# Antibody Fv mutations against a HicA family toxin

The target is a type II toxin-antitoxin system HicA family toxin from Gammaproteobacteria.

Target sequence: MNAKLDIQKTIEQLQQRKTNLCCEEVKSLLQSLGFEVRDGNRGGHKIFVHRGLPSFLSSSFNCGHGKNPEIKPAYIGKIIQVLKQYHDELEAYLEKTS

Starting Fv, with VH and VL each numbered sequentially: VH: QVQLQQPGAELVKPGASVKLSCKASGYTNTIIGFHWVKQRPGRGLEWIGRITTYKGRTAYNEKFKSKATLQVDKPSSTAYMQLSSLTSEDSAVYYCARLTIYNGRHEFYWGQGTTLTVSS VL: QAVVTQESALTTSPGETVTLTCRSSTGAVTEDNFANWVQEKPDHLFTGLIGGYGHRVPGVPARFSGSLIGDKAALTITGGQTEDEAIYFCALLYDRHRVFGGGTKLTVL

Folding the sequences together gives this model.
Amino acid sequence: MNAKLDIQKTIEQLQQRKTNLCCEEVKSLLQSLGFEVRDGNRGGHKIFVHRGLPSFLSSSFNCGHGKNPEIKPAYIGKIIQVLKQYHDELEAYLEKTS
Amino acid sequence: QVQLQQPGAELVKPGASVKLSCKASGYTNTIIGFHWVKQRPGRGLEWIGRITTYKGRTAYNEKFKSKATLQVDKPSSTAYMQLSSLTSEDSAVYYCARLTIYNGRHEFYWGQGTTLTVSS
Amino acid sequence: QAVVTQESALTTSPGETVTLTCRSSTGAVTEDNFANWVQEKPDHLFTGLIGGYGHRVPGVPARFSGSLIGDKAALTITGGQTEDEAIYFCALLYDRHRVFGGGTKLTVL
Repeated sequence: MNAKLDIQKTIEQLQQRKTNLCCEEVKSLLQSLGFEVRDGNRGGHKIFVHRGLPSFLSSSFNCGHGKNPEIKPAYIGKIIQVLKQYHDELEAYLEKTS
Repeated sequence: QVQLQQPGAELVKPGASVKLSCKASGYTNTIIGFHWVKQRPGRGLEWIGRITTYKGRTAYNEKFKSKATLQVDKPSSTAYMQLSSLTSEDSAVYYCARLTIYNGRHEFYWGQGTTLTVSS
Repeated sequence: QAVVTQESALTTSPGETVTLTCRSSTGAVTEDNFANWVQEKPDHLFTGLIGGYGHRVPGVPARFSGSLIGDKAALTITGGQTEDEAIYFCALLYDRHRVFGGGTKLTVL
């Protein structure tokens, strides 16, 4: 998965591969947009935050067990919703901090 | 790791233009911008401007706005800076630096610089 | 136009802790200024040390740390070494523009 700074293309890639995305791909993609991805309190639980988005607090997804497990499509949908909802703030952040 | 490749030296005549290159190689998909910095002996560092890989958007130091033009070629991960109407005041070392965002971090990685000599 | 000010020179000794500062003419330095620190060694060798939010660039020795102290950005070298003798620049972000400080020459005796 190429980490791209084009938010709309990132959304399109997530939509196209919604059933074939592994945890490390999604984690890397979020990190390339400035999100920090942390481990949660339970195995497989991931929390992501973004210091540059004033309206965004946090969201989460679960990875399964094993080496680089696939992420359930519902979590990809949740991530897509975050990218859509905070699109303007995220774009402003990337433009400002470039 | 990502490496930035700049030509070591350029020799040009006054009044001409020059186009300096900065090619990123390796894993380049996290580069969000290319920055250009001028260094002359005893004059510190001057930020010239930057161009984003995102939509090729530029920001310039006002001092350089009529002197420098920034471009990026996304497929080759190569940034360019054109300097116009060269004078001896443009003789300097010019650095490119790439900005990468990863896991909440903003990280600059510097090229080795191009020594530009403007001489008759 | 914003002016970024650094100590012109500092002297330290091996094993000692030294703090370099970076002041903005426009007010207190905050996280929104995305302070960056870069080291210049002889023959124009520039190495990024500290990125935005005070994060150390991968591969940079752990003795280097970035922070905000009072109204300034700060680079702290904990247990300095002779190879840390260099010129250190900070840069601050102002609305898509970056401004470098004048640089601090650190001497390690």

All structures and binding effects here are computed estimates, still to be confirmed by experiment.

## Round 1: aspartate in place of VL Glu31

The first mutation puts aspartate in place of VL Glu31, in CDR-L1. Predicted outcome: essentially no change in affinity. The glutamate forms a salt bridge with target Arg51, which the shorter aspartate only grazes, so that bridge appears dispensable here. The starting design remains the template.

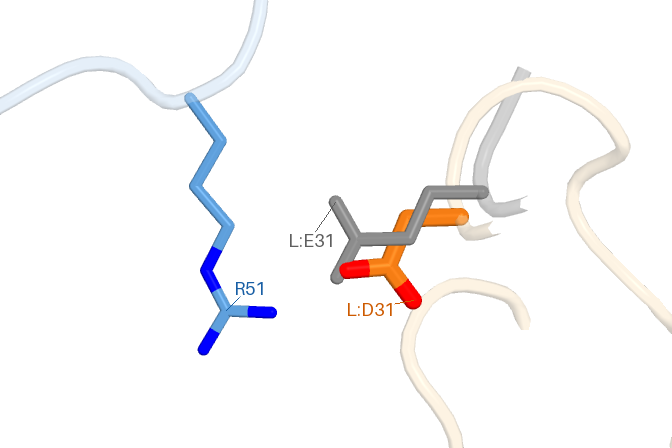
Aspartate in place of VL Glu31 near target Arg51, with the old side chain gray, the new one orange and the target blue. These views use one predicted model apiece and draw its polar contacts as dashes; the discussion ignores those that don't recur across predictions.

## Round 2: valine in place of VH Ile101

The form with valine in place of VH Ile101, in CDR-H3, is predicted to grip the target less tightly. Isoleucine lightly brushes target Gln31, Ser32, Gly34, Tyr93, Leu94 and Thr97. Valine, one carbon smaller, no longer reaches Leu94 or Thr97, suggesting that even loose filling of this space is useful.

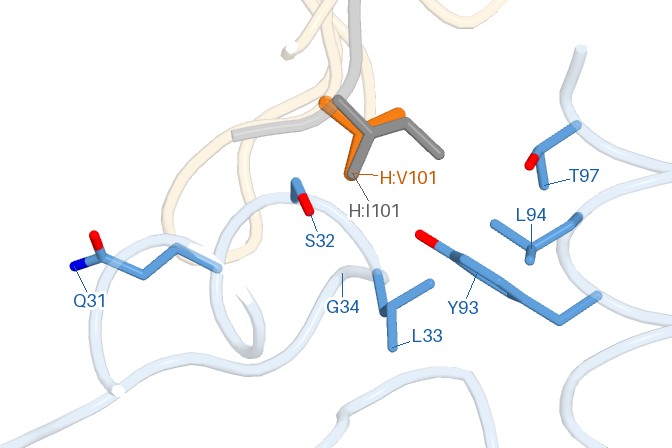
Valine in place of VH Ile101, with target Gln31 to Gly34, Tyr93, Leu94 and Thr97.

## Round 3: glycine in place of VL Asp32

With glycine in place of VL Asp32, in CDR-L1, computed affinity holds steady. A salt bridge with target Lys96 disappears at no evident cost, perhaps because water solvates the separated charges well. The template is unchanged.

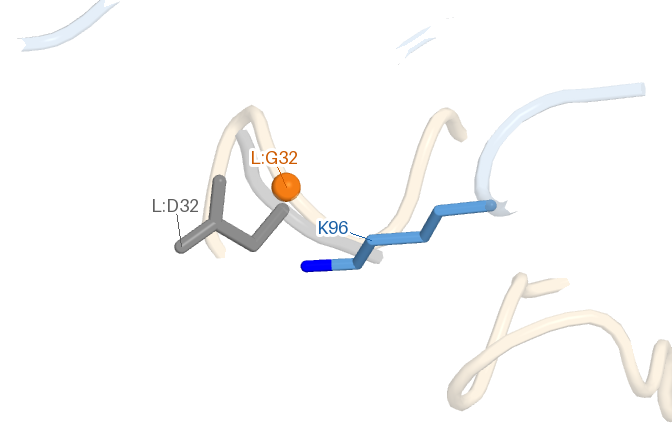
Glycine in place of VL Asp32, with target Lys96.

## Round 4: arginine in place of VH Asn103

With arginine in place of VH Asn103, in CDR-H3, predicted binding comes out weaker than for the template. The asparagine hydrogen-bonds to target Gln31, both backbone to backbone and otherwise, and to the backbone of Val37, while lying against Glu36. Arginine keeps only packing against Gln31, and VH His106 loses its hold on target Tyr93. A compact amide seems to fit where a long cation cannot.

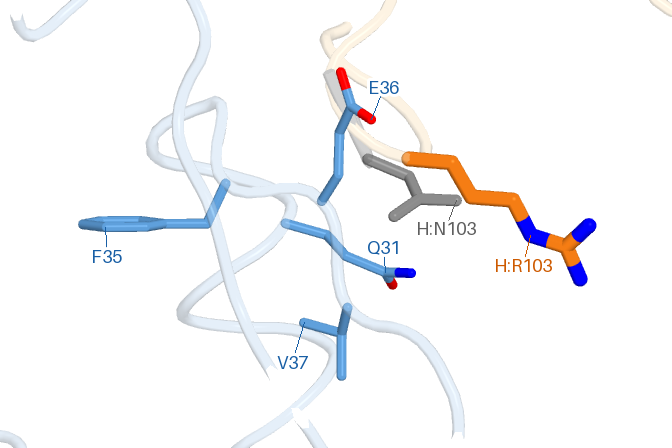
Arginine in place of VH Asn103, with target Gln31, Phe35, Glu36 and Val37.

## Round 5: leucine in place of VH Asn29, lysine in place of VH Arg57

With leucine in place of VH Asn29 (CDR-H1) and lysine in place of VH Arg57 (CDR-H2), predicted affinity rises. Leucine gives up the asparagine's contact with target Asn2. Lysine forms a salt bridge with target Glu95, where the arginine merely rested, while VH Arg50 loses its own bridge to that residue. Neither mutation can be credited alone, and both enter the template.

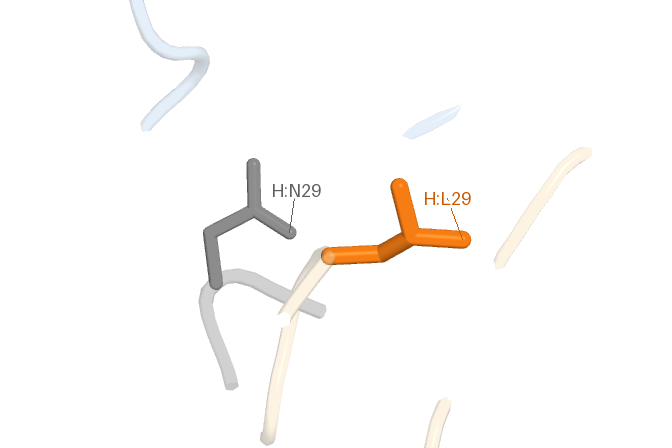
Leucine in place of VH Asn29, with the old binder laid onto the new pose and no target residue near enough to draw.

## Round 6: phenylalanine in place of VH Tyr102

This round puts phenylalanine in place of VH Tyr102, in CDR-H3. Predicted outcome: a gain of affinity. Both rings lie against target Gln31, on a helix, but the tyrosine's hydrogen bond to it is gone. That bond may not have repaid the cost of stripping water from the hydroxyl. The template now carries VH Phe102.

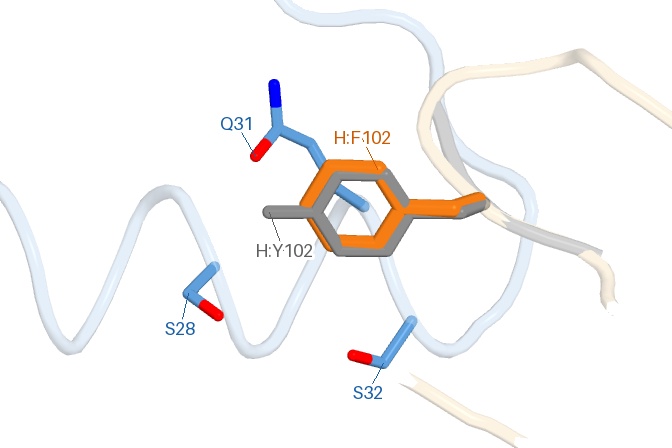
Phenylalanine in place of VH Tyr102, with target Ser28, Gln31 and Ser32.

## Round 7: glutamine in place of VL Tyr53

The form with glutamine in place of VL Tyr53, in CDR-L2, is expected to grip the target far less tightly. The tyrosine sits against target Arg51, whereas glutamine makes only glancing contact. An aromatic face is a good partner for arginine, and its removal plausibly explains the drop. Extra packing by VH Ile101 does not compensate.

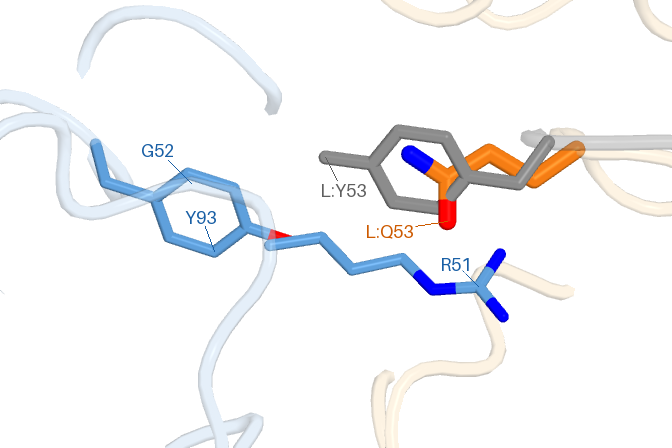
Glutamine in place of VL Tyr53, with target Arg51, Gly52 and Tyr93.

## Round 8: glutamate in place of VH His35

With glutamate in place of VH His35, in CDR-H1, predicted affinity goes down sharply. The histidine just reaches Ser98, the target's last residue. The variant yields no reliable model of the complex, so its contacts are unknown. Repulsion from the terminal carboxylate is one conjecture.

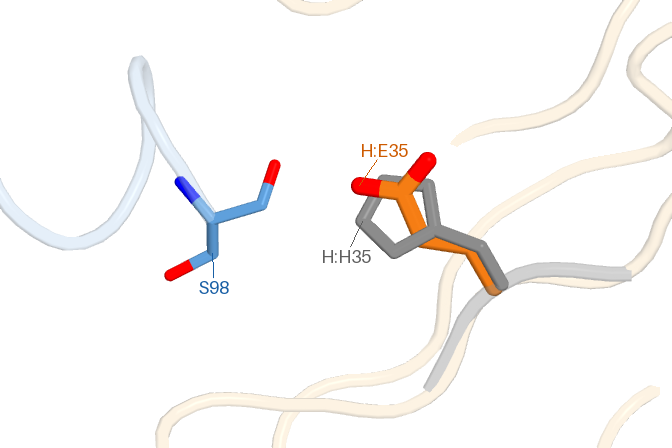
Glutamate in place of VH His35, with the variant laid onto the earlier design's pose beside target Ser98.

## Round 9: asparagine in place of VL Asp95

With asparagine in place of VL Asp95, in CDR-L3, modelled binding comes out about equal to the template's. The aspartate has no lasting contact with the target, and asparagine only skims target Lys96. The charge seems unimportant, and the template stays as it is.

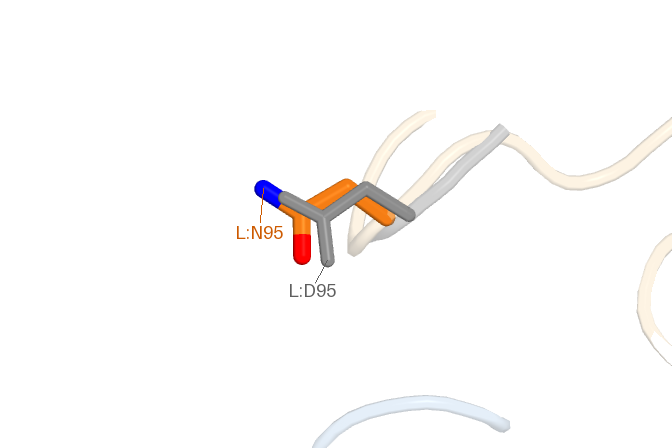
Asparagine in place of VL Asp95, with no target residue near enough to draw.

## Round 10: tyrosine in place of VH Glu107, aspartate in place of VL Glu31

With tyrosine in place of VH Glu107 (CDR-H3) and aspartate in place of VL Glu31, computed affinity falls. Neither residue at VH 107 engages the target, and this time the aspartate keeps the salt bridge with target Arg51. VL Leu93 slips off target Lys96, but other contacts form, leaving the loss poorly explained. Round 1 casts suspicion on the tyrosine, although the template has since changed.

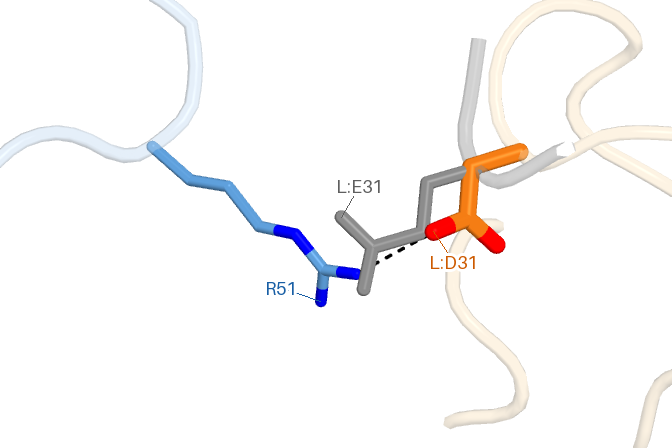
Aspartate in place of VL Glu31, with target Arg51.

## Round 11: glycine in place of VH Arg50

Here the mutation is glycine in place of VH Arg50, in CDR-H2. Predicted outcome: a loss of affinity. The arginine's hydrogen bond to the backbone of target Glu95 vanishes, as does the salt bridge from VL Arg96 to the same residue. VH Arg50 may help position the end of this target helix.

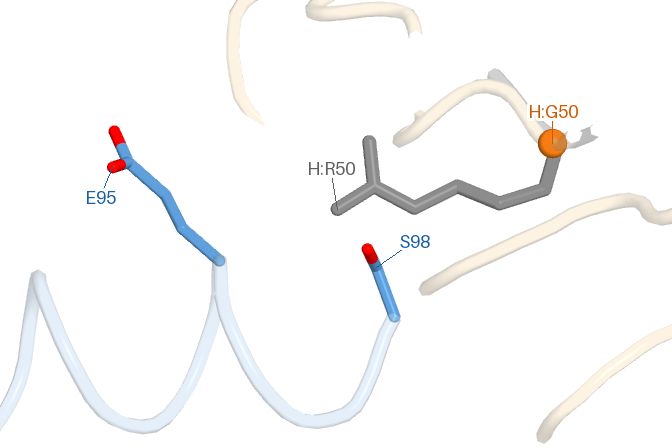
Glycine in place of VH Arg50, with target Glu95 and Ser98.

## Round 12: threonine in place of VH Phe102

The form with threonine in place of VH Phe102 is predicted to hold the target far less tightly. Threonine scarcely reaches target Gln31. Nearby, VH Asn103 loses its backbone pairing with Gln31, and VH His106 no longer lies against target Tyr93. The ring may therefore help seat the whole loop.

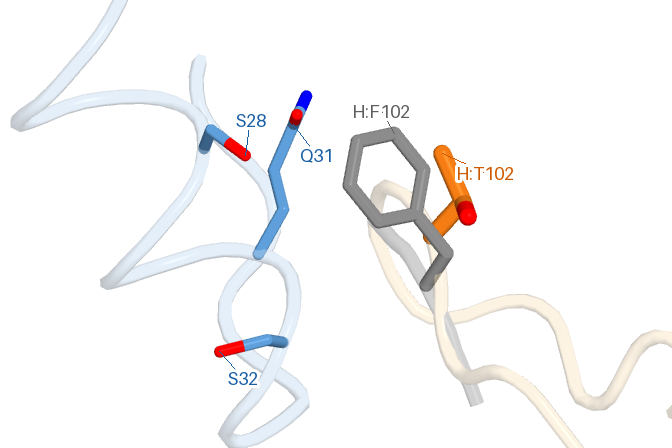
Threonine in place of VH Phe102, with target Ser28, Gln31 and Ser32.

## Round 13: tyrosine in place of VH Lys55, asparagine in place of VL Arg98

With tyrosine in place of VH Lys55 (CDR-H2) and asparagine in place of VL Arg98 (CDR-L3), expected affinity goes down steeply. The lysine's salt bridge with target Glu91 gives way to tyrosine packing against target Asn2 and Leu5. Asparagine loses the arginine's hydrogen bond to the backbone of target Thr97. Both mutations remove positive charge beside the target's acidic end, and their effects cannot be separated.

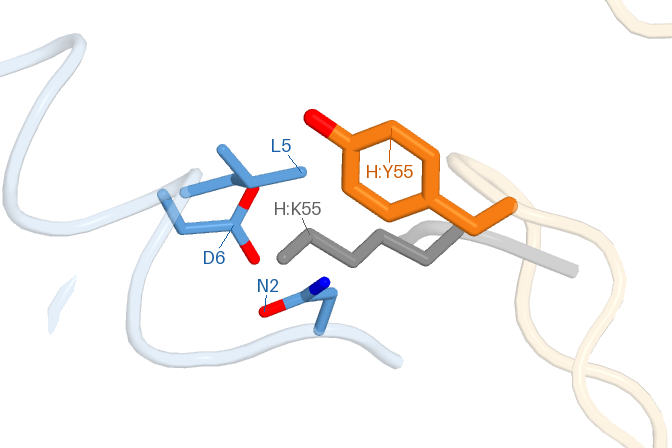
Tyrosine in place of VH Lys55, with the old binder laid onto the new pose and target Asn2, Leu5 and Asp6 shown.

## Round 14: serine in place of VL Asp95

With serine in place of VL Asp95, predicted binding comes out weaker than for the template. Like the tolerated asparagine, serine only brushes target Lys96, so the contacts do not explain the difference. Aspartate and asparagine may both support a loop shape that serine holds less well.

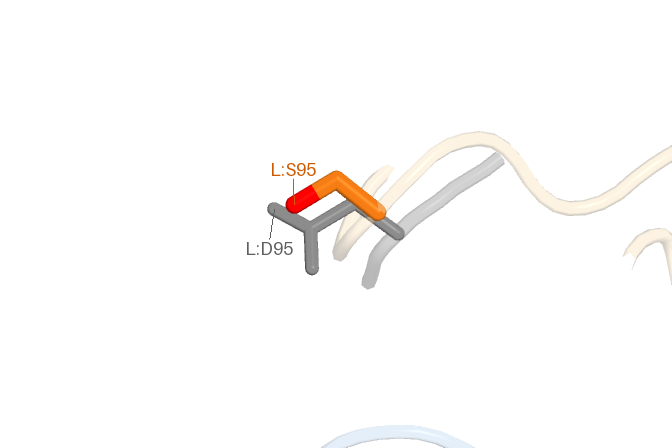
Serine in place of VL Asp95, with no target residue near enough to draw.

## Round 15: phenylalanine in place of VH Arg50

With phenylalanine in place of VH Arg50, modelled affinity falls a long way. The ring settles against target Ser98 but cannot hydrogen-bond to the Glu95 backbone, and VL Arg98 loses its bond to target Thr97. Taken with the glycine result, this suggests a need for arginine's charge or hydrogen bonding, which bulk cannot supply.

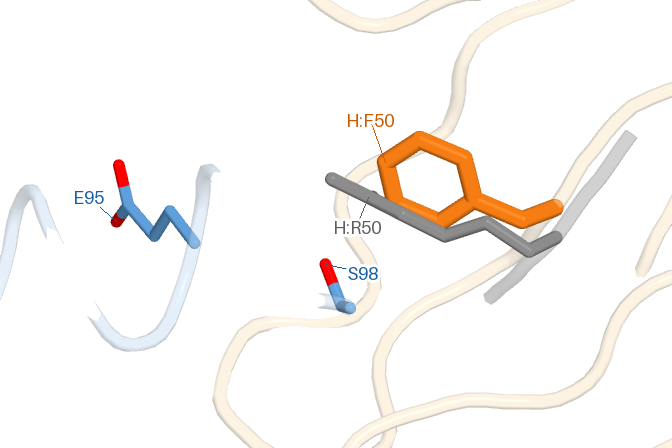
Phenylalanine in place of VH Arg50, with target Glu95 and Ser98.

## Round 16: phenylalanine in place of VH Tyr54, valine in place of VH Phe102

This round combines phenylalanine in place of VH Tyr54 (CDR-H2) with valine in place of VH Phe102. Predicted outcome: a large loss of affinity. The ring at VH 54 moves from target Leu5, Asp6 and Glu91 to Leu94 and Glu95. Valine hardly meets target Gln31, and VH Asn103 and VH His106 lose the same contacts as with threonine. Valine could account for much of the loss, but neither mutation is tested alone.

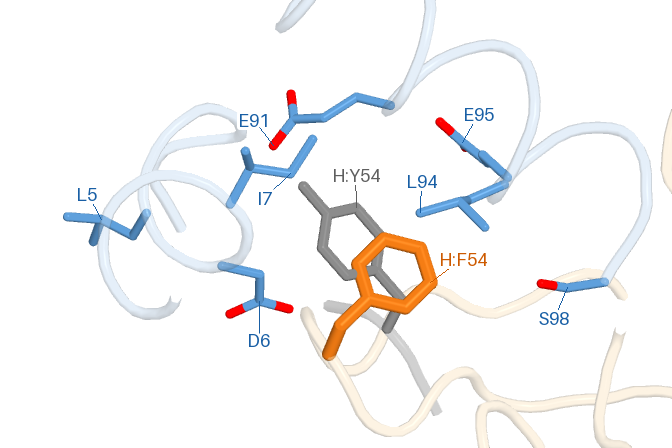
Phenylalanine in place of VH Tyr54, with target Leu5 to Ile7, Glu91, Leu94, Glu95 and Ser98.

## Round 17: methionine in place of VH Phe102

The form with methionine in place of VH Phe102 is computed to grip the target far less tightly. Methionine still lies against target Gln31, though VH Asn103 loses contact with target Glu36. So small a change in contacts hardly explains the drop. Across the variants here, a flat, rigid ring seems to matter more than hydrophobicity alone.

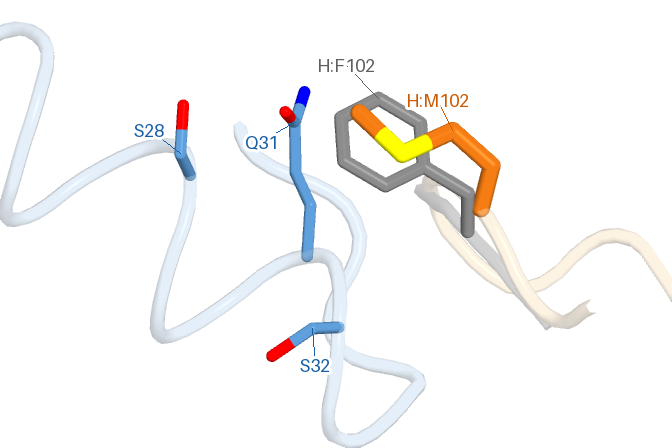
Methionine in place of VH Phe102, with target Ser28, Gln31 and Ser32.

## The resulting design

The best design is the template from round 6, carrying VH Leu29, VH Lys57 and VH Phe102. It is predicted to bind far better than the starting Fv, and its interface is modelled with confidence. The VH Lys57 salt bridge of round 5 is absent from this final model, so it is a doubtful explanation for that round's gain.

Final sequence: VH: QVQLQQPGAELVKPGASVKLSCKASGYTLTIIGFHWVKQRPGRGLEWIGRITTYKGKTAYNEKFKSKATLQVDKPSSTAYMQLSSLTSEDSAVYYCARLTIFNGRHEFYWGQGTTLTVSS VL: QAVVTQESALTTSPGETVTLTCRSSTGAVTEDNFANWVQEKPDHLFTGLIGGYGHRVPGVPARFSGSLIGDKAALTITGGQTEDEAIYFCALLYDRHRVFGGGTKLTVL

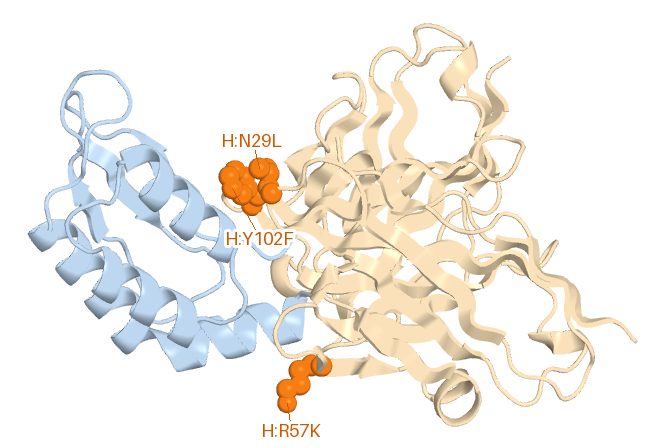
The whole final complex, with the target pale blue, the binder pale orange and side chains that differ from the start as orange spheres.

## What the target wants from a binder

Around target Gln31 and the strand at Glu36 and Val37, the predictions favor an aromatic ring at VH 102, preferably phenylalanine, and a compact hydrogen-bonding asparagine at VH 103. Isoleucine is preferred to valine at VH 101. Target Arg51 appears to need the ring of VL Tyr53 more than a salt bridge from VL 31.

At the target's end, from Glu91 to Ser98, they favor positively charged hydrogen-bond donors, most clearly VH Arg50. The case for VH Lys55, VL Arg98 and the neighboring VH Tyr54 rests on paired mutations. VH His106, VL Leu93 and VL Arg96 also engage this stretch but are untested.

The predictions disfavor non-aromatic residues at VH 102, arginine at VH 103, glutamate at VH 35, glycine or phenylalanine at VH 50, glutamine at VL 53 and serine at VL 95. The acidic residues at VL 31 and VL 32 appear to leave more freedom.